# Nanobody substitutions against 7,8-dihydroneopterin aldolase

Target sequence: MNDKIFLEGMRFYGYHGVLEAENEIGQIFLVDIYLTLDLKDAGESDSVFETVNYADVYEDVKEIMEGTPVNLLEHLAEHIAKRINSHYNRVMETRVRITKENPPIPGHYKGVGIEITRVNQS

Starting nanobody, numbered sequentially along the chain: QVQLVESGGGLVQAGGSLRLSCAASGRGVSRYNMGWFRQAPGKERESVAAILSNGRHTHYADSVKGRFTISRDNSKNTVYLQMNSLKPEDTAVYYCAAARDNGVHKPEYVHYWGQGTQVTVSS

Structure prediction before any mutation:
């Protein structure tokens, strides 16, 4: 199965990180989400009852990203993937990418981040 | 973390009406899709009606279309089932259901169930 629902380029202001500047000043975090699920029934029926509402997924991500600051992007991504897999049984796999575009880290790059994939074991 | 409490069940004569209520409490309950199921003795639990969190999309079992109306009041975190033109075959325990998935009319997607309220329709 390769059908996906995706939310790309979600932007949240947060205070996550291990550096004092990150916790005090904050920064924009970019989140990309890809959900693997079967979309055939929704596509054939035009029924909202046969799919996952990406507005609901957005609110799930927002709650975590705008919640209590954490140290690691890995922790944020893990929490997001677990929340989505728990809420939406029809989702087979959740892929989460989180990027800091302007971290207070010396260097020349577009950004730094992590990406994880978690199979729904429900 | 979500609790559902049904009320409004009882005994009613055929052709009569009842209104069931389901009070929801807990974190984020306004973002849950809600539904009603029923189960008669010796039968499988079946979907009756469903309503999405925005209150705009509803689904009904064929056996109740035109007689039952599902609605929700997010200010009270309450879902209602107005049951009109009741028939003896509507006799069952009615359960409130909640899910984040839009497929709340399918029991495999339900996260939370109420304890149920008995509806008995006499001929």
């Amino acid at each position: 199965m390769n059908d996906k629902i995706f939310l790309e380029g979600m932007r949240f202001y947060g205070y996550h990180g291990v550096l004092e500047a990150e916790n005090e000043i904050g920064q924009i975090f970019l989140v990309d989400i890809y959900l693997t699920l079967d979309l055939k029934d929704a596509g054939e029926s035009d029924s909202v009852f046969e799919t996952v509402n990406y507005a609901d997924v957005y609110e799930d991500v927002k709650e975590i990203m705008e919640g209590t600051p954490v140290n690691l992007l890995e922790h944020l991504a893990e929490h997001i993937a677990k929340r989505i897999n728990s809420h939406y049984n029809r989702v087979m796999e959740t892929r989460v990418r989180i990027t800091k575009e302007n971290p207070p880290i010396p260097g020349h790059y577009k950004g730094v981040g992590i990406e994880i994939t978690r199979v729904n074991q429900s | 973390q979500v609790q559902l409490v049904e009320s409004g069940g009882g005994l009613v004569q055929a052709g009569g009406s009842l209104r069931l209520s389901c009070a929801a409490s807990g974190r984020g309950v306004s973002r849950y899709n809600m539904g009603w199921f029923r189960q008669a003795p010796g039968k499988e639990r079946e979907s009756v009606a469903a309503i999405l969190s925005n209150g705009r999309h509803t689904h009904y079992a064929d056996s109740v279309k035109g007689r039952f109306t599902i609605s929700r009041d997010n200010s009270k975190n309450t879902v209602y089932l107005q049951m009109n033109s009741l028939k003896p075959e509507d006799t069952a325990v009615y359960y409130c259901a909640a899910a984040r998935d839009n497929g709340v009319h399918k029991p495999e997607y339900v996260h939370y169930w109420g304890q149920g309220t008995q509806v008995t329709v006499s001929s």

All structures and binding changes here were computed, and none was checked by experiment.

## Step 1: H105T, H111N

With H105T and H111N, the nanobody was expected to be a stronger binder, and it became the best design so far. In CDR3, Thr105 gave up most of histidine's contact with target Phe49, while Asn111 moved a backbone hydrogen bond from target Ser86 to His87. Binder Asn102 also gained a backbone hydrogen bond with target Thr51, so the smaller side chains may have let the loop settle.

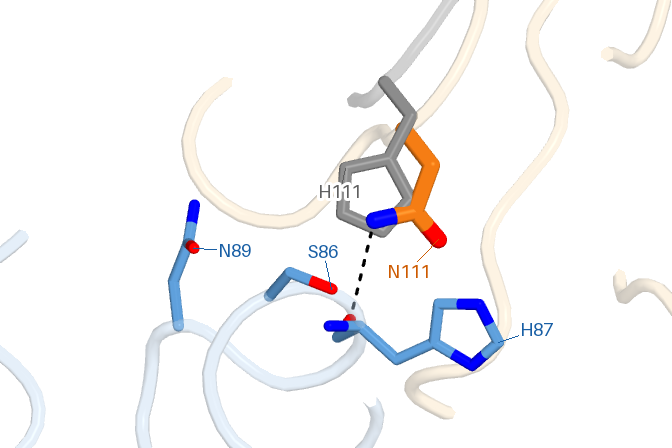
H111N beside target Ser86, His87 and Asn89, with the old side chain gray, the new one orange and target residues blue. These views use one predicted model apiece and draw its polar contacts as dashes; the description keeps to bonds found in a majority of the models.

## Step 2: A50I, T58I, D101N, Y109F

A50I, T58I, D101N and Y109F gave a much weaker predicted binder and were dropped. Ile50 added contact with target Phe49, while Ile58 and Phe109 changed little. Neutral Asn101 hydrogen-bonded to target Asn89 but lost aspartate's salt bridge with Arg90, a plausible cost.

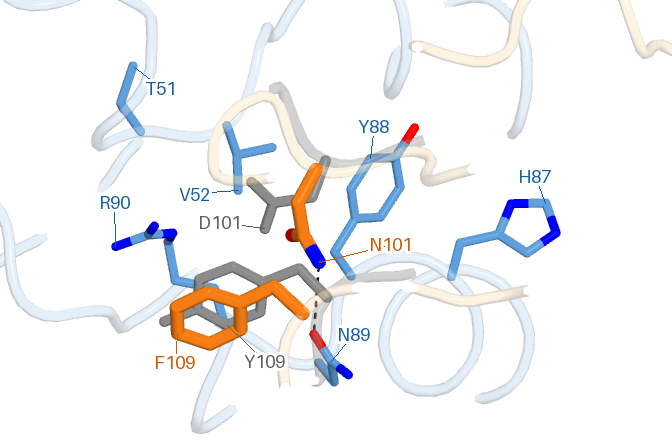
D101N and Y109F near target Tyr88, Asn89 and Arg90.

## Step 3: R31F, S53H

R31F and S53H left expected binding about the same and were not kept. In CDR1, Phe31 lost arginine's contacts with target Asp56 and Glu59. In CDR2, His53 reached further than serine and hydrogen-bonded to that same aspartate, perhaps offsetting the loss.

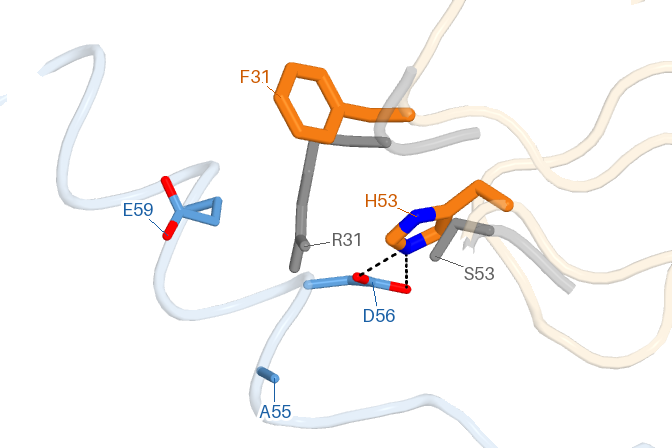
R31F and S53H near target Asp56 and Glu59.

## Step 4: N33S, L52F, K106R

A much weaker binder was predicted for N33S, L52F and K106R, which were discarded. Arg106 kept lysine's salt bridge with target Glu50 and added Asp41, but approached the like-charged Arg90. Phe52 lost leucine's contact with target Phe49, which Ser33 only grazed. Binder Arg31 and Arg100 also lost their hold on target Asp56.

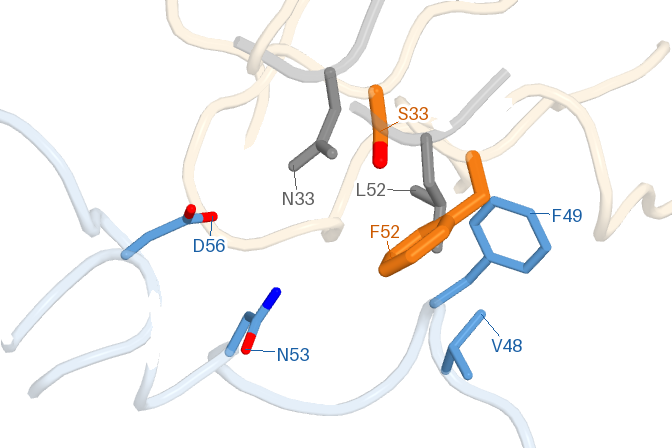
L52F and N33S near target Val48, Phe49 and Asp56.

## Step 5: H57R, N111H

The variant with H57R and N111H was expected to bind far more weakly and was set aside. Arg57 rested against target Val48 and Phe49 as histidine had, placing a charge beside nonpolar groups. His111 bonded to the backbone of target Ser86 and His87, but binder Asn102 lost its bond to target Thr51.

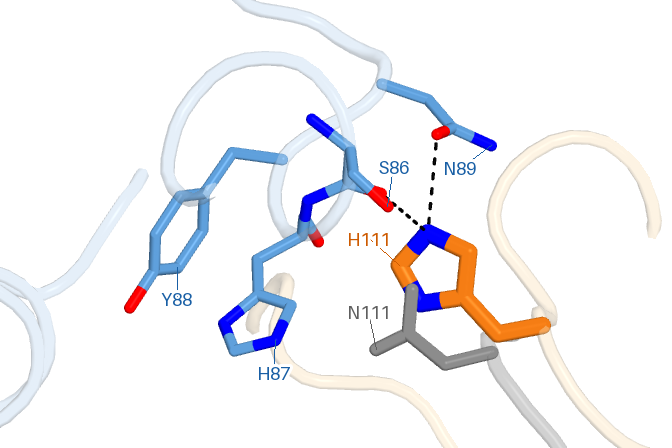
N111H beside target Ser86 and His87.

## Step 6: R31F, S53H, H57L, K106R

Combining R31F, S53H, H57L and K106R produced a stronger predicted binder, and all were carried forward. Phe31 and His53 behaved as in step 3, which suggests that the gain depended on one or both of the other substitutions. Arg106 bridged target Asp41 and Glu50, this time without crowding Arg90. Leu57 made less contact with target Val48 and Phe49 than histidine had.

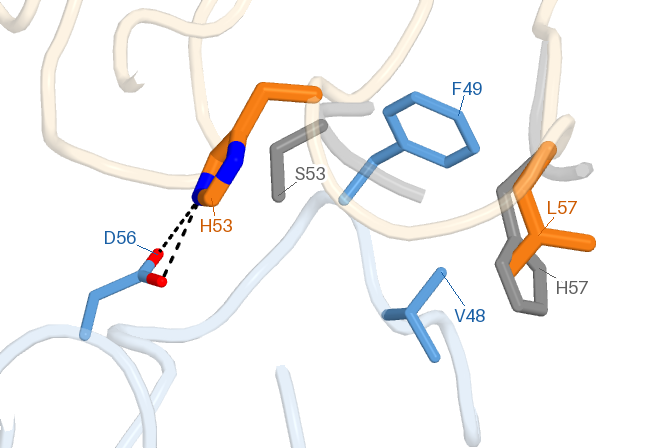
H57L and S53H near target Val48, Phe49 and Asp56.

## Step 7: D101Y, N102Y, E108N

D101Y, N102Y and E108N were expected to weaken binding greatly and were rejected. The complex could not be modelled reliably. Binder Asp101 had paired with target Arg90, and Asn102 and Glu108 had made backbone bonds along the target's loops. Bulky tyrosines may not have fitted this polar arrangement.

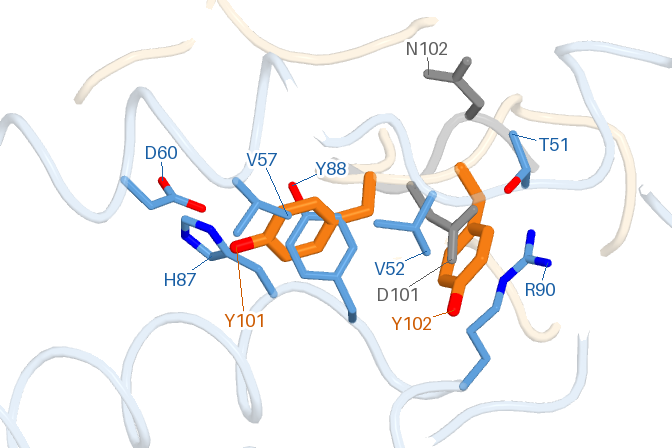
D101Y and N102Y laid onto the earlier design's pose, near target Thr51, Tyr88 and Arg90.

## Step 8: L57Q, R100L, N111E

Predicted binding fell sharply with L57Q, R100L and N111E, and none was retained. The variant's placement was uncertain. Leucine could not reproduce binder Arg100's salt bridge with target Asp60 or its hydrogen bonds to Asp56 and His87. Glutamate likewise could not donate a side-chain hydrogen bond to the target backbone as Asn111 could.

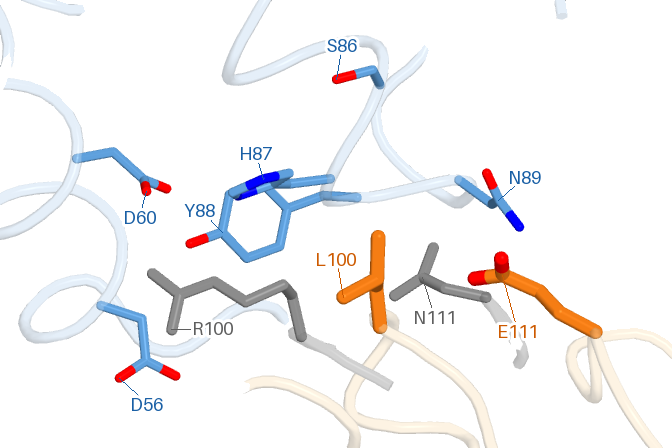
R100L and N111E near target Asp56, Asp60, His87 and Tyr88.

## Step 9: G28N, A99S, T105I, N111H

G28N, A99S, T105I and N111H made a much weaker expected binder and went no further. Asn28 and Ser99 stayed off the target, while Ile105 added contact with target Phe49 and His111 with Ser86 and Asn89. However, binder Arg27 lost its salt bridge with target Glu63, and Arg100 its bond to the Asp56 backbone. These losses may have outweighed the gains.

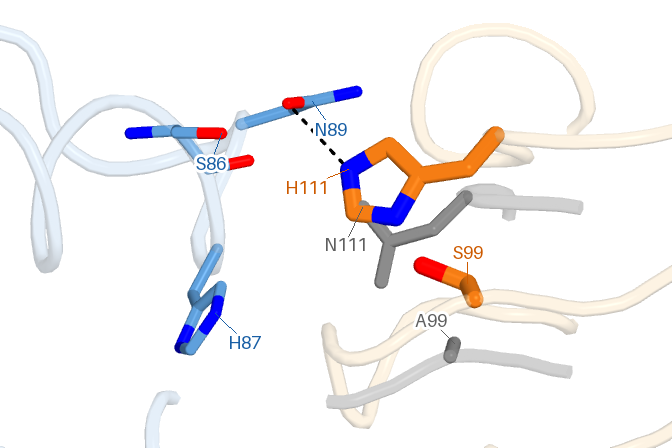
N111H and A99S with target Ser86, His87 and Asn89.

## Step 10: N33R, T105S

With N33R and T105S came a far weaker predicted binder, which was not kept. Ser105 lost threonine's faint contact with target Phe49. Arg33 formed a salt bridge with target Asp56, but binder His53 lost its hydrogen bond there, suggesting competition for the same carboxylate.

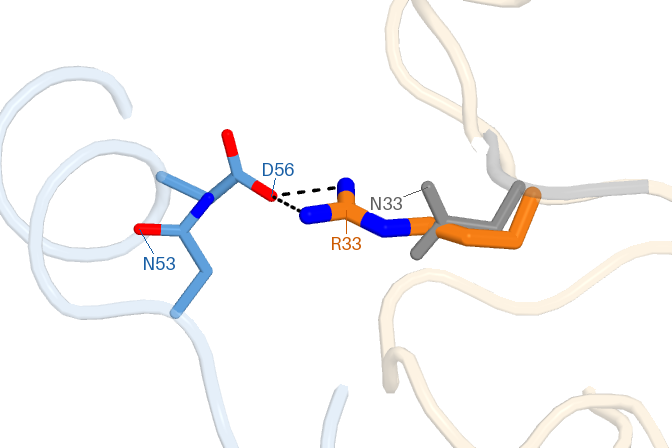
N33R near target Asn53 and Asp56.

## Step 11: L52F, N111T

L52F with N111T was expected to be a much weaker binder and was dropped. Phe52 preserved leucine's contacts with target Val48 and Phe49, but the shorter Thr111 lost the bond to the His87 backbone. Binder Arg100 also lost its bond to the target's Asp56 backbone, as in step 4, which shared L52F.

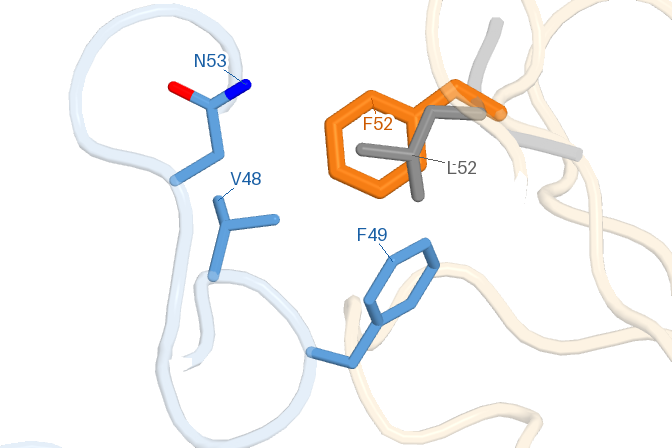
L52F beside target Val48 and Phe49.

## Step 12: R100N, G103R, E108F, Y109F

Far weaker binding was predicted after R100N, G103R, E108F and Y109F, so all were discarded. No dependable binding geometry emerged. Neutral Asn100 could not form arginine's salt bridge with target Asp60, and Arg103 added bulk where glycine had skimmed target Phe49, Thr51 and Arg90.

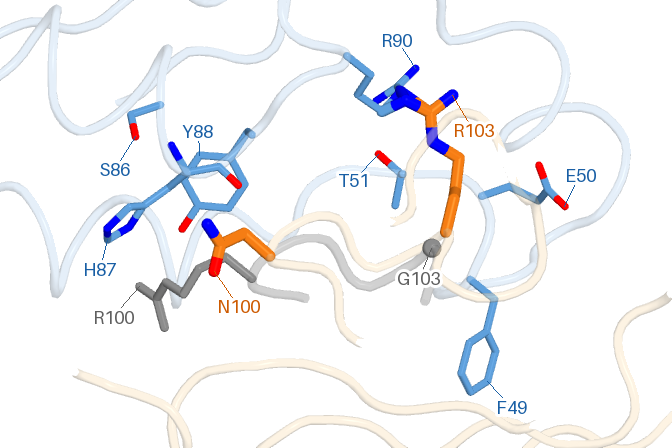
R100N and G103R near target Phe49, Thr51, His87 and Arg90.

## Step 13: G103R, T105V

G103R and T105V also yielded a much weaker expected binder and were set aside. Val105, like threonine, only brushed target Phe49. Arg103 lay against target Glu50 and Thr51, while binder Asp101 lost its salt bridge with target Arg90, possibly disturbed by the large positive side chain nearby.

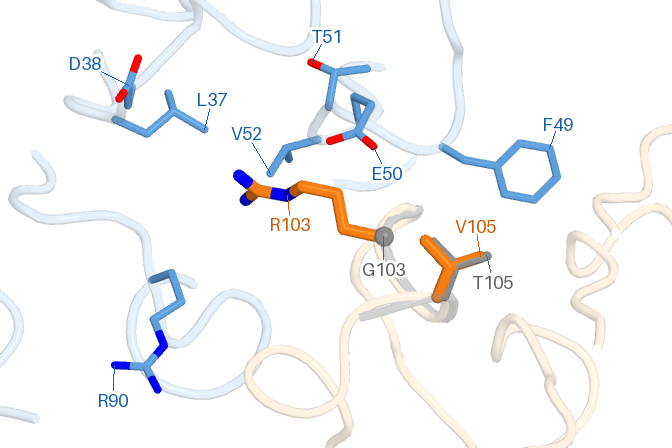
G103R and T105V near target Phe49, Glu50, Thr51 and Arg90.

## Step 14: M34T, N54D, R56G

The nanobody with M34T, N54D and R56G was expected to be a stronger binder and became the best design so far. Positions 34 and 56 made no lasting target contact before or after, and position 54 still only grazed target Asn53. Elsewhere, binder Phe31 settled against target His87 and Arg100 against Asp56. The substituted residues' own contacts did not explain the gain.

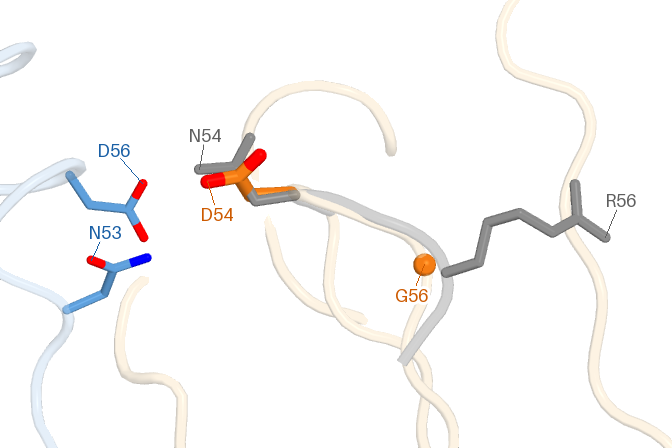
N54D and R56G with target Asn53 and Asp56.

## Step 15: N102R, Y109G, V110M

N102R, Y109G and V110M lowered predicted binding greatly and were not carried forward. Arg102 still touched target Val48 but lost asparagine's hydrogen bond to its backbone. Gly109 removed the ring that had lain against target Arg90, and Met110 stayed peripheral. Binder Asn111 also lost its bond to target His87.

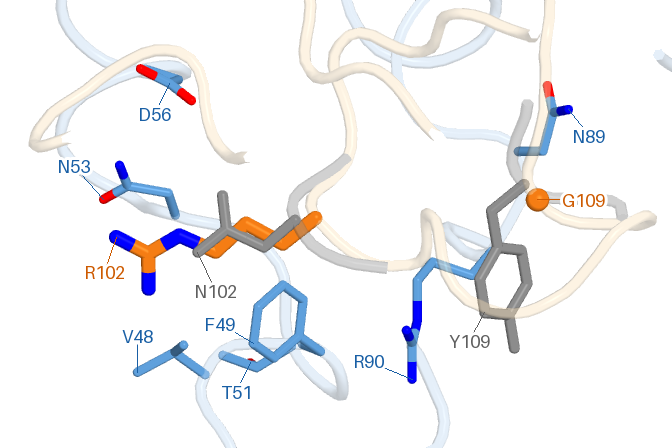
N102R and Y109G near target Val48, Asn53 and Arg90.

## Step 16: D54Y, R100F

A much weaker binder was expected from D54Y and R100F, and both were dropped. Tyr54 gained contact with target Ala55. Phe100 still lay against target His87 and Tyr88 but lost arginine's bonds to Asp56 and Asp60, suggesting that bulk alone was not enough there.

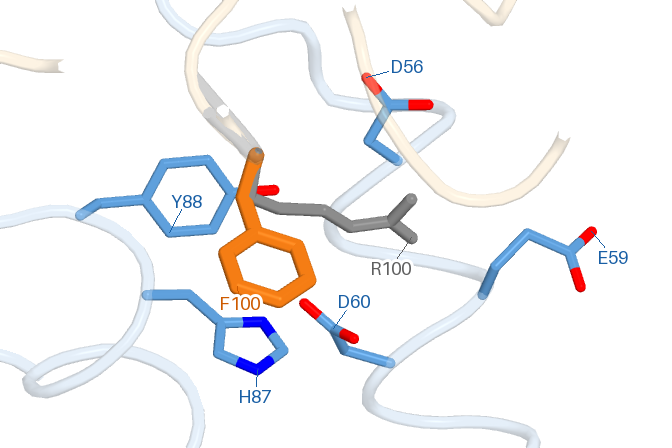
R100F near target Asp56, Asp60, His87 and Tyr88.

## Final design

The best design overall combined steps 1, 6 and 14. It had a confidently modelled interface and was expected to be a far stronger binder than the starting nanobody.

Final sequence: QVQLVESGGGLVQAGGSLRLSCAASGRGVSFYNTGWFRQAPGKERESVAAILHDGGLTHYADSVKGRFTISRDNSKNTVYLQMNSLKPEDTAVYYCAAARDNGVTRPEYVNYWGQGTQVTVSS

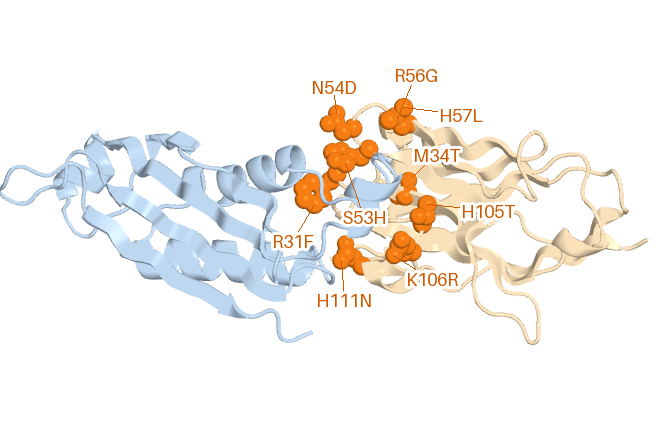
The final complex, with the target pale blue, the binder pale orange and side chains that differ from the start as orange spheres.

## What the target wants from a binder

The predictions favored matching charges at several sites: binder Arg100 with target Asp60, Asp101 with Arg90, Arg106 with Asp41 and Glu50, and Arg27 with Glu63. They also favored compact hydrogen-bond donors, with binder Asn102 and Asn111 reaching the backbone of target Val48 and His87, and His53 reaching Asp56. Binder Leu52 and His59 covered the target's nonpolar Val48–Phe49 patch, while the rings of Phe31 and Tyr109 lay against target His87 and Arg90, respectively.

The predictions disfavored replacing binder Arg100, Asp101, Asn102 or Asn111, enlarging Leu52 or Gly103, and crowding target Asp56 with an arginine at binder position 33. Added contacts often accompanied weaker predicted binding when existing polar bonds were lost. Because substitutions were always tested in groups, each single-position preference remains an inference.